Scientist: A helical phenylalanine stands out among the many polar side chains at this site on prefoldin subunit 4 from Chloropicon.

The target sequence is: MPSAPNAPQVTKEDQDQINAFGRLNNHYHEIQGKIKAKKKYSEDLEDASNELMLADGDIVKYSYGFVFVHMSEDTAEEKLTAAQEEVDQDITALEGELQDIRKNMDGLKTTLYSKFGNTINLEEE

Our starting minibinder, 90 residues long, is: DDDDAELRELLKFQMGLMELLMQQFEEYFDSGGGSGSSENSDELRELFEELQEKWSELKEADEDGDEEEMIKLNFEIFDIIDKIWDEINQ

Predicted starting complex, target first:
């Protein structure tokens, strides 16, 4: 396939928008990784909470990473609930940041695509 | 969820824009850009060579699916581009 012979000129203003888009893209990816890790931790906390309910009345082995701690069932329940609330708040805040970043990226994409979209379409294959 | 697919499309869009910029810089330097009015044309050529190297590394990281390396390289590339524009505009 021949190359695109009449590519539009990239100006300094276009370059500033490309850089802003790229920085937002990088930040989005980093935050998404953080959210995935926190969701995994939240699942682990739910599993621990379910195990605590099934063990009612016994001495509870509480997994805190690779450390087992002896504590009362009531204390373990309080710690698990507090941890779940904290991680849920963290996830909500990070998801809010993702939405803001995506809105900014969509705006930049619309502007840059209107000028360069035909040239970029060569990436379909 | 749907965010991953959109992020990949946005990354493809960014890569396309970078390819346009690379072509434009190649034409600028091939036509003798920066040699007539700049006493520091060697610095500009060194910056462009570094940019070409990082761009080649970015394309390899994209093919390998190494997103952490792509993020690192994108930041380095943006810094080099800013330096080139600053030198051209002196």
């Amino acid at each position: 396939m021949p190359s695109a012979p009449n590519a539009p000129q990239v100006t300094k203003e276009d370059q500033d928008q490309i850089n802003a888009f790229g920085r937002l893209n990088n930040h989005y990816h980093e935050i998404q990784g953080k959210i995935k890790a926190k969701k995994k931790y939240s699942e682990d906390l739910e599993d621990a909470s379910n195990e605590l309910m099934l063990a009612d009345g016994d001495i509870v082995k509480y997994s805190y990473g690779f450390v087992f701690v002896h504590m009362s069932e009531d204390t373990a329940e309080e710690k698990l609930t507090a941890a779940q609330e904290e991680v849920d708040q963290d996830i909500t805040a990070l998801e809010g940041e993702l939405q803001d970043i995506r809105k900014n990226m969509d705006g930049l994409k619309t502007t840059l695509y209107s000028k360069f979209g035909n040239t970029i379409n060569l990436e379909e294959e | 969820d749907d965010d991953d697919a959109e992020l990949r499309e946005l990354l493809k869009f960014q890569m396309g824009l970078m390819e346009l910029l690379m072509q434009q810089f190649e034409e600028y330097f091939d036509s003798g850009g920066g040699s007539g009015s700049s006493e520091n044309s060697d610095e500009l050529r060194e910056l462009f060579e570094e940019l070409q190297e990082k761009w080649s590394e970015l394309k390899e990281a994209d093919e390998d699916g190494d997103e952490e390396e792509m993020i690192k390289l994108n930041f380095e590339i943006f810094d080099i581009i800013d330096k080139i524009w600053d030198e051209i505009n002196q």

How do they meet?

Colleague: That residue is the target's F21. Binder helix 1 lies against it and the target's I18, L112, F116 and I120, while helix 3 faces a more polar target strip including N19, R23 and N26. All structures and outcomes here are computed, and confirming them would take experiments.

Scientist: Each variant builds on and is compared with the incumbent, the best design so far. What does Q14M in helix 1 do?

Colleague: Predicted binding is essentially unchanged. Q14 touches the target's F21 and G22 and hydrogen-bonds to N25. Methionine gives up that bond and meets F21, K109 and L112 in a shifted pose, so gains and losses may cancel. Q14 stays.

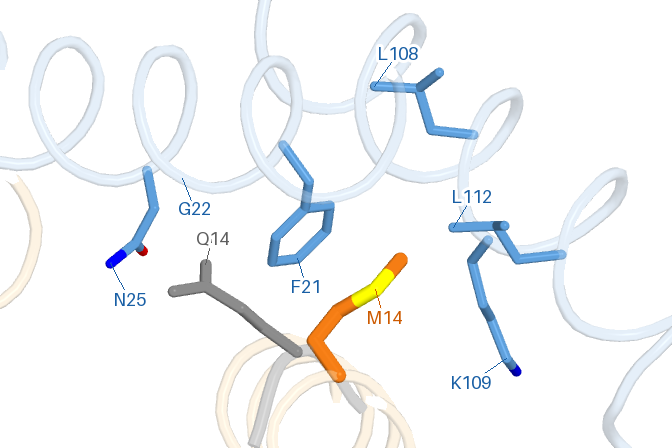
Q14M is shown with the old side chain in gray, the new one in orange, and target residues including F21, N25 and L112 in blue. These views use one predicted model apiece and draw its polar contacts as dashes; a bond that most other predictions lack is treated as absent in the text.

Scientist: What about L10A, one turn earlier?

Colleague: It ranks far higher and becomes the incumbent. Leucine contacts the target's F21, M105 and K109, and of these alanine keeps only F21. Elsewhere, binder D3 gains a hydrogen bond to target Q32, and binder Q14 gains one to the backbone of target I18, though binder D82 loses its salt bridge to target R23. Perhaps leucine crowds this spot, and a smaller residue lets the helix settle.

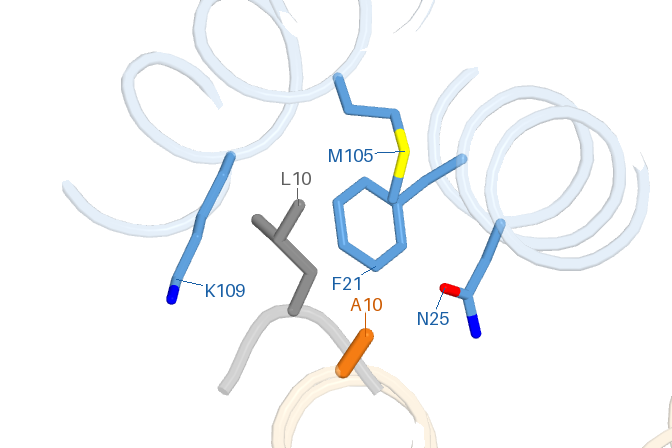
L10A is shown with target F21, N25, M105 and K109.

Scientist: And F13N, on the same helix?

Colleague: The calculation strongly disfavors it. F13 nestles among the target's F21, K109, L112, Y113 and I120. With asparagine, the binder cannot be placed reliably, so its new contacts are unknown. A small polar amide probably cannot replace a ring in this largely nonpolar pocket.

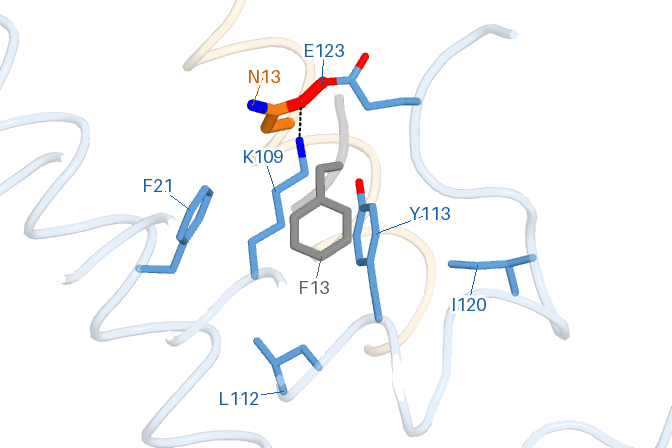
F13N is shown with target residues including F21, L112, Y113 and I120.

Scientist: How does D3E, near the start of helix 1, fare?

Colleague: It ranks about level, so D3 remains. Aspartate rests against target Q32 and hydrogen-bonds to it, whereas the longer glutamate only grazes H29 and Q32. That bond seems to contribute little.

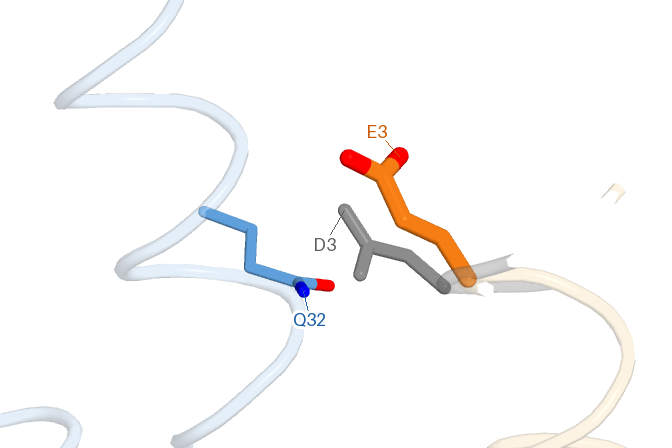
D3E is shown beside target Q32.

Scientist: What happens with F13Y?

Colleague: Predicted binding is reduced. Tyrosine keeps the target's F21, K109 and I120 but loses L112 and Y113, and the hydrogen bonds from binder D3 to target Q32 and binder Q14 to target I18 disappear. A hydroxyl is costly to bury without a partner, which may keep the ring from seating as before.

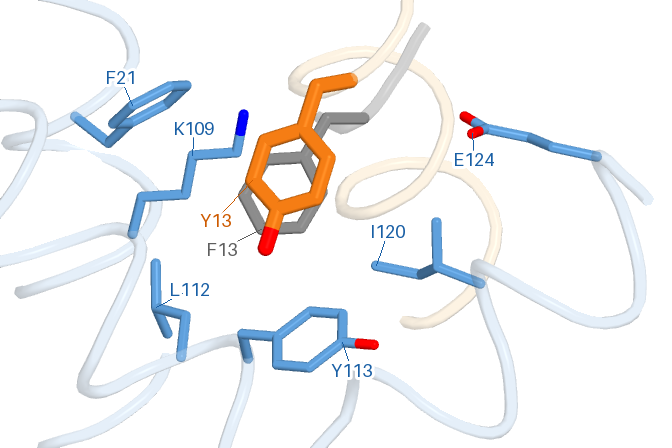
F13Y is shown with target residues including F21, K109, L112 and Y113.

Scientist: And F13K together with E19G, both in helix 1?

Colleague: That variant ranks far lower. It yields no trustworthy arrangement of the complex. Lysine puts a charge where the ring fills the pocket, while glycine removes the binder's negative charge near target E123 but tends to loosen helices. Given the other edits at 13, I suspect the lost ring, although the two effects are not separated.

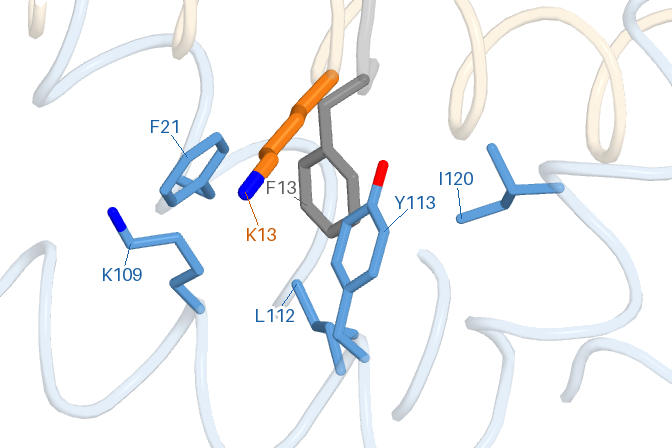
F13K is shown with target F21, K109, L112, Y113 and I120.

Scientist: What about E6W with L21Y, further apart along that helix?

Colleague: The pair is disfavored. E6 forms a salt bridge with target R102; tryptophan instead lies against the target's Y28, R102 and M105 and hydrogen-bonds to D106. Tyrosine at binder position 21 adds target Q15 and I18 to leucine's contact with V10. The pose shifts, so the added bulk may compromise the overall fit, but neither edit can be blamed alone.

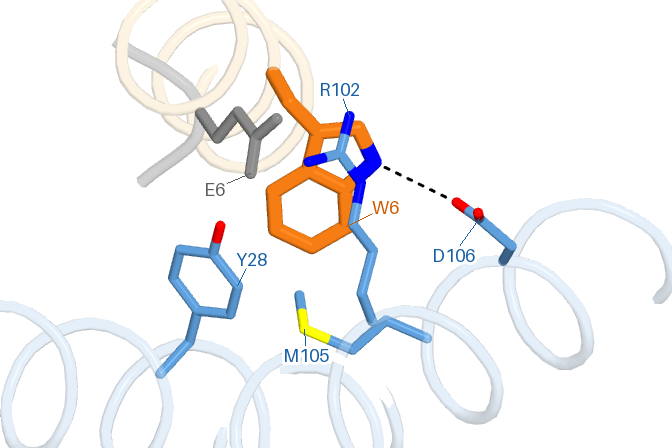
E6W is shown with target Y28, R102, M105 and D106, the old binder overlaid on the new pose.

Scientist: Over on helix 3, what does I71L do?

Colleague: Predicted binding is improved, and L71 joins A10 in the incumbent. Isoleucine touches target N26, while leucine reaches both N26 and H29. The two are the same size, so moving the branch point outward plausibly gives a closer fit. Leucine also generally suits helices better.

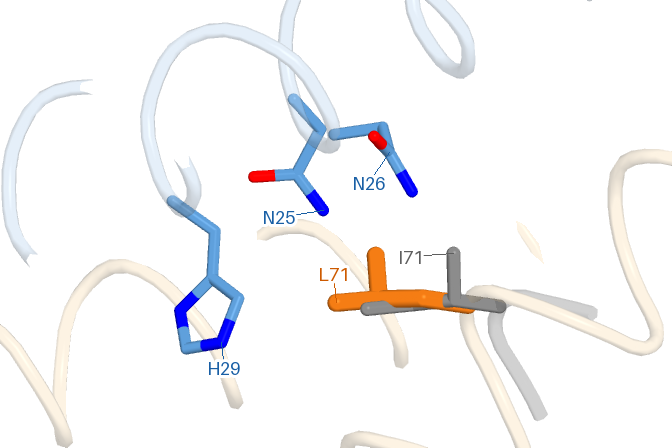
I71L is shown with target N25, N26 and H29.

Scientist: And G16P, in the middle of helix 1?

Colleague: It ranks lower. Glycine only brushes target I120, and proline sits against both T119 and I120, but binder Q14 loses its hydrogen bonds to the target backbone at I18 and G22. Proline lacks the backbone hydrogen that a helix uses, so distortion may outweigh the added contact.

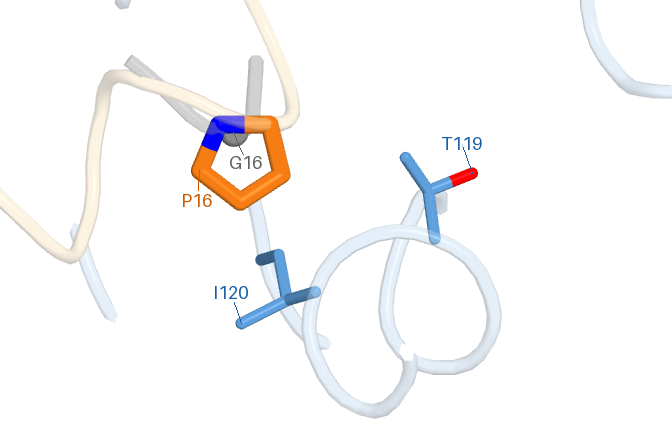
G16P is shown with target T119 and I120.

Scientist: How does D3E fare now that L71 is present?

Colleague: Again, predicted binding is about the same, and D3 is retained. Glutamate gives up the hydrogen bond to target Q32 and finds no lasting partner, which reinforces the idea that this contact is dispensable.

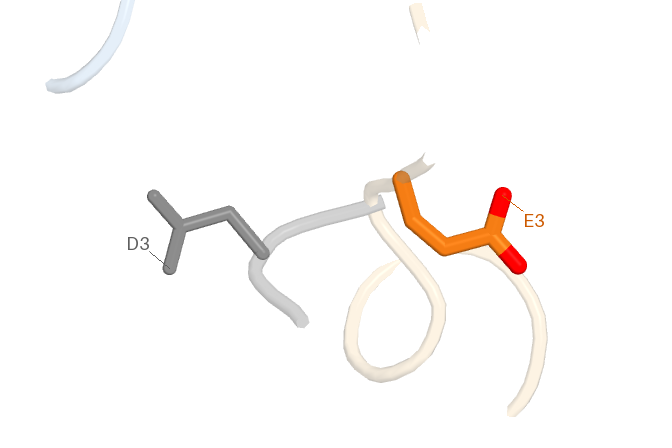
D3E is shown with the old binder overlaid on the new pose and no target residue near enough to draw.

Scientist: What about L17A in helix 1?

Colleague: The calculation disfavors it. Leucine spans the target's I18, L112, F116 and I120, whereas alanine reaches only I18. Trimming this side chain probably leaves a hydrophobic hollow unfilled, so L17 stays.

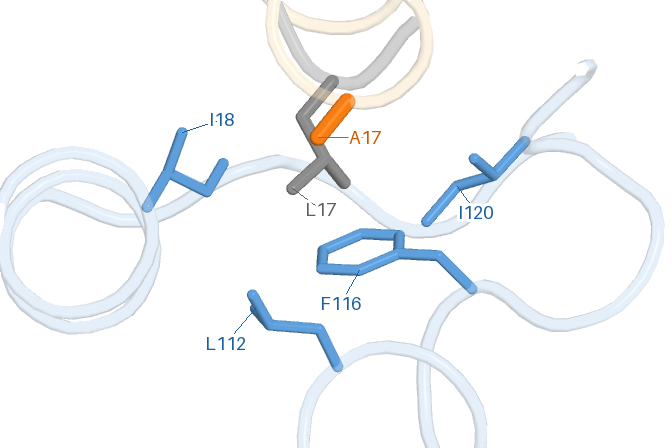
L17A is shown with target I18, L112, F116 and I120.

Scientist: And F13L?

Colleague: Predicted binding is greatly reduced. Leucine keeps the target's F21 and K109 but loses L112, Y113 and I120. Being hydrophobic is apparently not enough here: the pocket seems to need the reach and flat shape of phenylalanine.

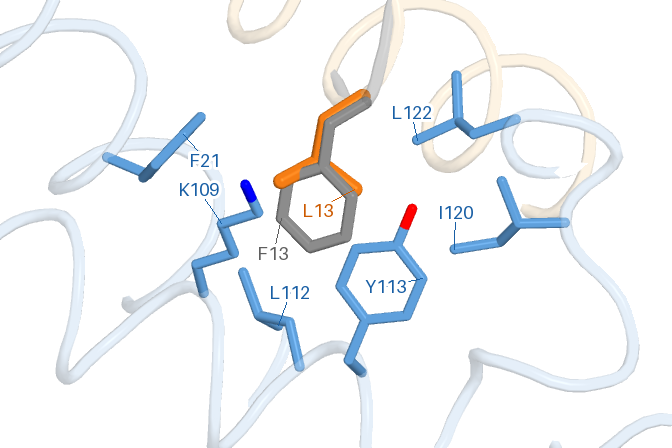
F13L is shown with target residues including F21, L112, Y113 and I120.

Scientist: What comes of A10N with M18Q, both on helix 1?

Colleague: This variant ranks higher, and both edits enter the incumbent. Alanine by now touches the target's F21 and N25; asparagine keeps both, adds M105 and hydrogen-bonds to N25. Binder M18 has no consistent partner, while glutamine hydrogen-bonds to target Q15. Both amides plausibly suit the polar rim of the site, but either could account for the gain.

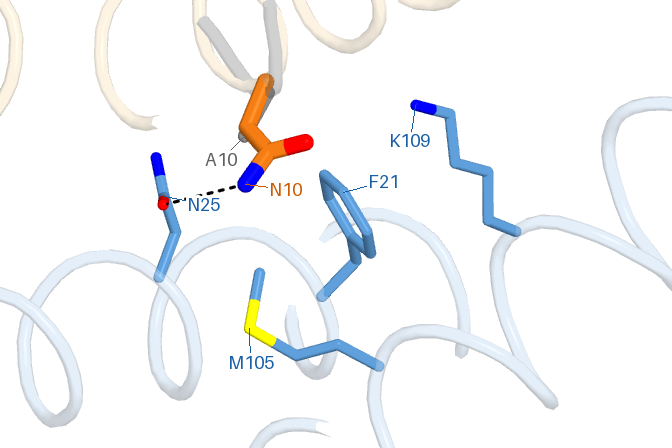
A10N is shown with target F21, N25, M105 and K109.

Scientist: And F78I with D82E, on helix 3?

Colleague: The ranking hardly moves, so neither is kept. Isoleucine covers the same target residues as phenylalanine: N19, G22 and R23. Binder D82 hydrogen-bonds to target N19 but sits near the like charge of D16, and glutamate trades that arrangement for a salt bridge with R23. Despite the better charge pairing, the two edits together bring no net gain.

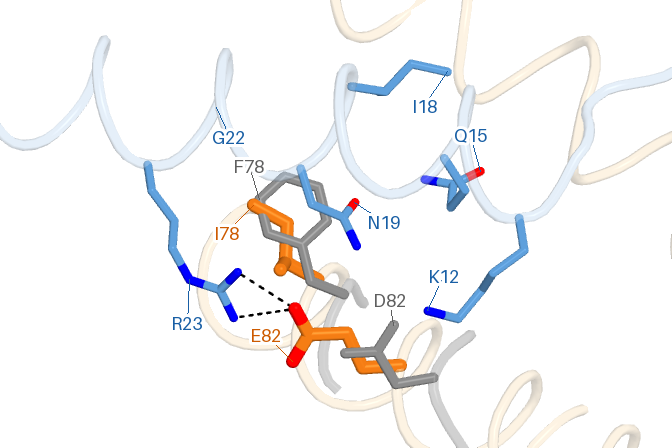
F78I and D82E are shown with target residues including N19, G22 and R23.

Scientist: What about the binder's Y28W in helix 1 with I81F in helix 3?

Colleague: Together they rank lower. Neither ring at binder position 28 steadily engages the target, and both residues at 81 touch target Q15. Binder Q18 loses its hydrogen bond to Q15, so the larger F81 may interfere there, though the contacts cannot exclude an effect of W28 on the binder's fold.

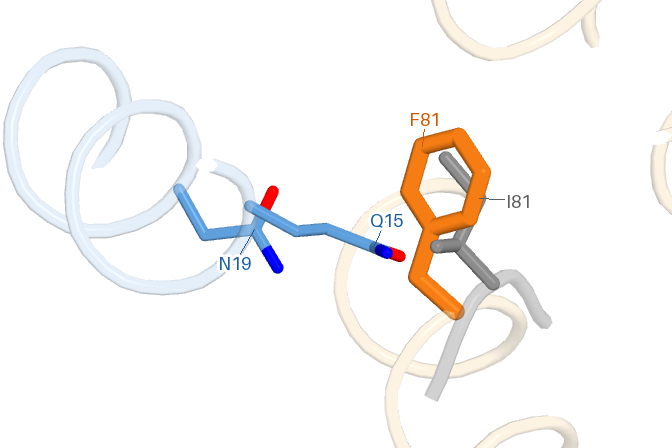
I81F is shown with target Q15 and N19.

Scientist: And L21A in helix 1, paired with F78I?

Colleague: The calculation has no clear preference, and the incumbent stands. Alanine keeps target V10 but loses Q15, while isoleucine again preserves the contacts with N19, G22 and R23. New hydrogen bonds, from binder N10 to target K109 and from the binder's L71 backbone to target N26, may offset the losses.

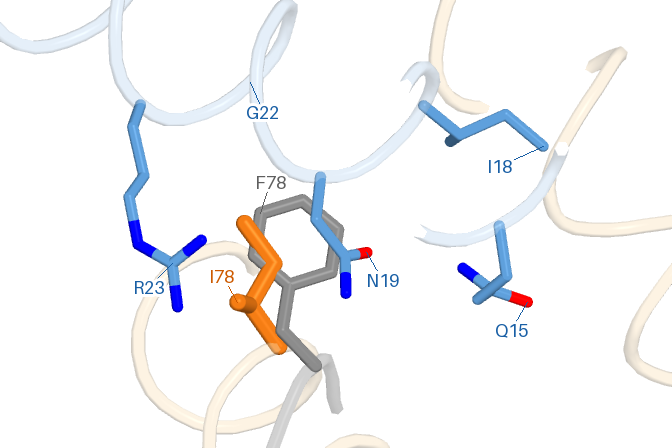
F78I is shown with target Q15, I18, N19, G22 and R23.

Scientist: Which design is best overall?

Colleague: It carries L10N, M18Q and I71L relative to the start, ranks far higher than that design, and has a confidently predicted interface.

Its sequence is: DDDDAELRENLKFQMGLQELLMQQFEEYFDSGGGSGSSENSDELRELFEELQEKWSELKEADEDGDEEEMLKLNFEIFDIIDKIWDEINQ

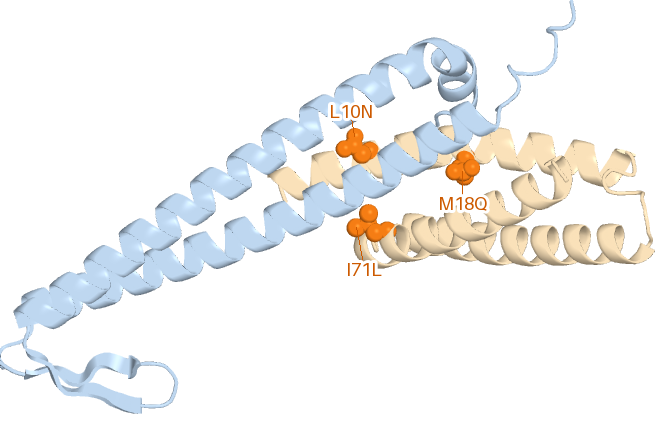
The final complex is shown with the target in pale blue, the binder in pale orange, and side chains that differ from the start as orange spheres.

Scientist: So what does this target want from a binder?

Colleague: The predictions favor a hydrophobic center on helix 1: phenylalanine at 13 in the pocket around target F21, L112 and Y113, and leucine at 17 across target I18, F116 and I120. At binder position 10 they prefer something smaller than leucine, and asparagine there with glutamine at 18 does better still, with hydrogen bonds to target N25 and Q15. On helix 3 they favor leucine at 71, against target N26 and H29. Binder position 3 accepts either acid, and 78 appears to tolerate isoleucine, though that is seen only in paired edits.

They disfavor swapping the binder's F13 for a polar or aliphatic residue, or even tyrosine, as well as shortening L17 or putting proline at 16. The bulky aromatic pairs at 6 and 21, and at 28 and 81, also rank lower. Touching more of this target does not by itself improve predicted binding.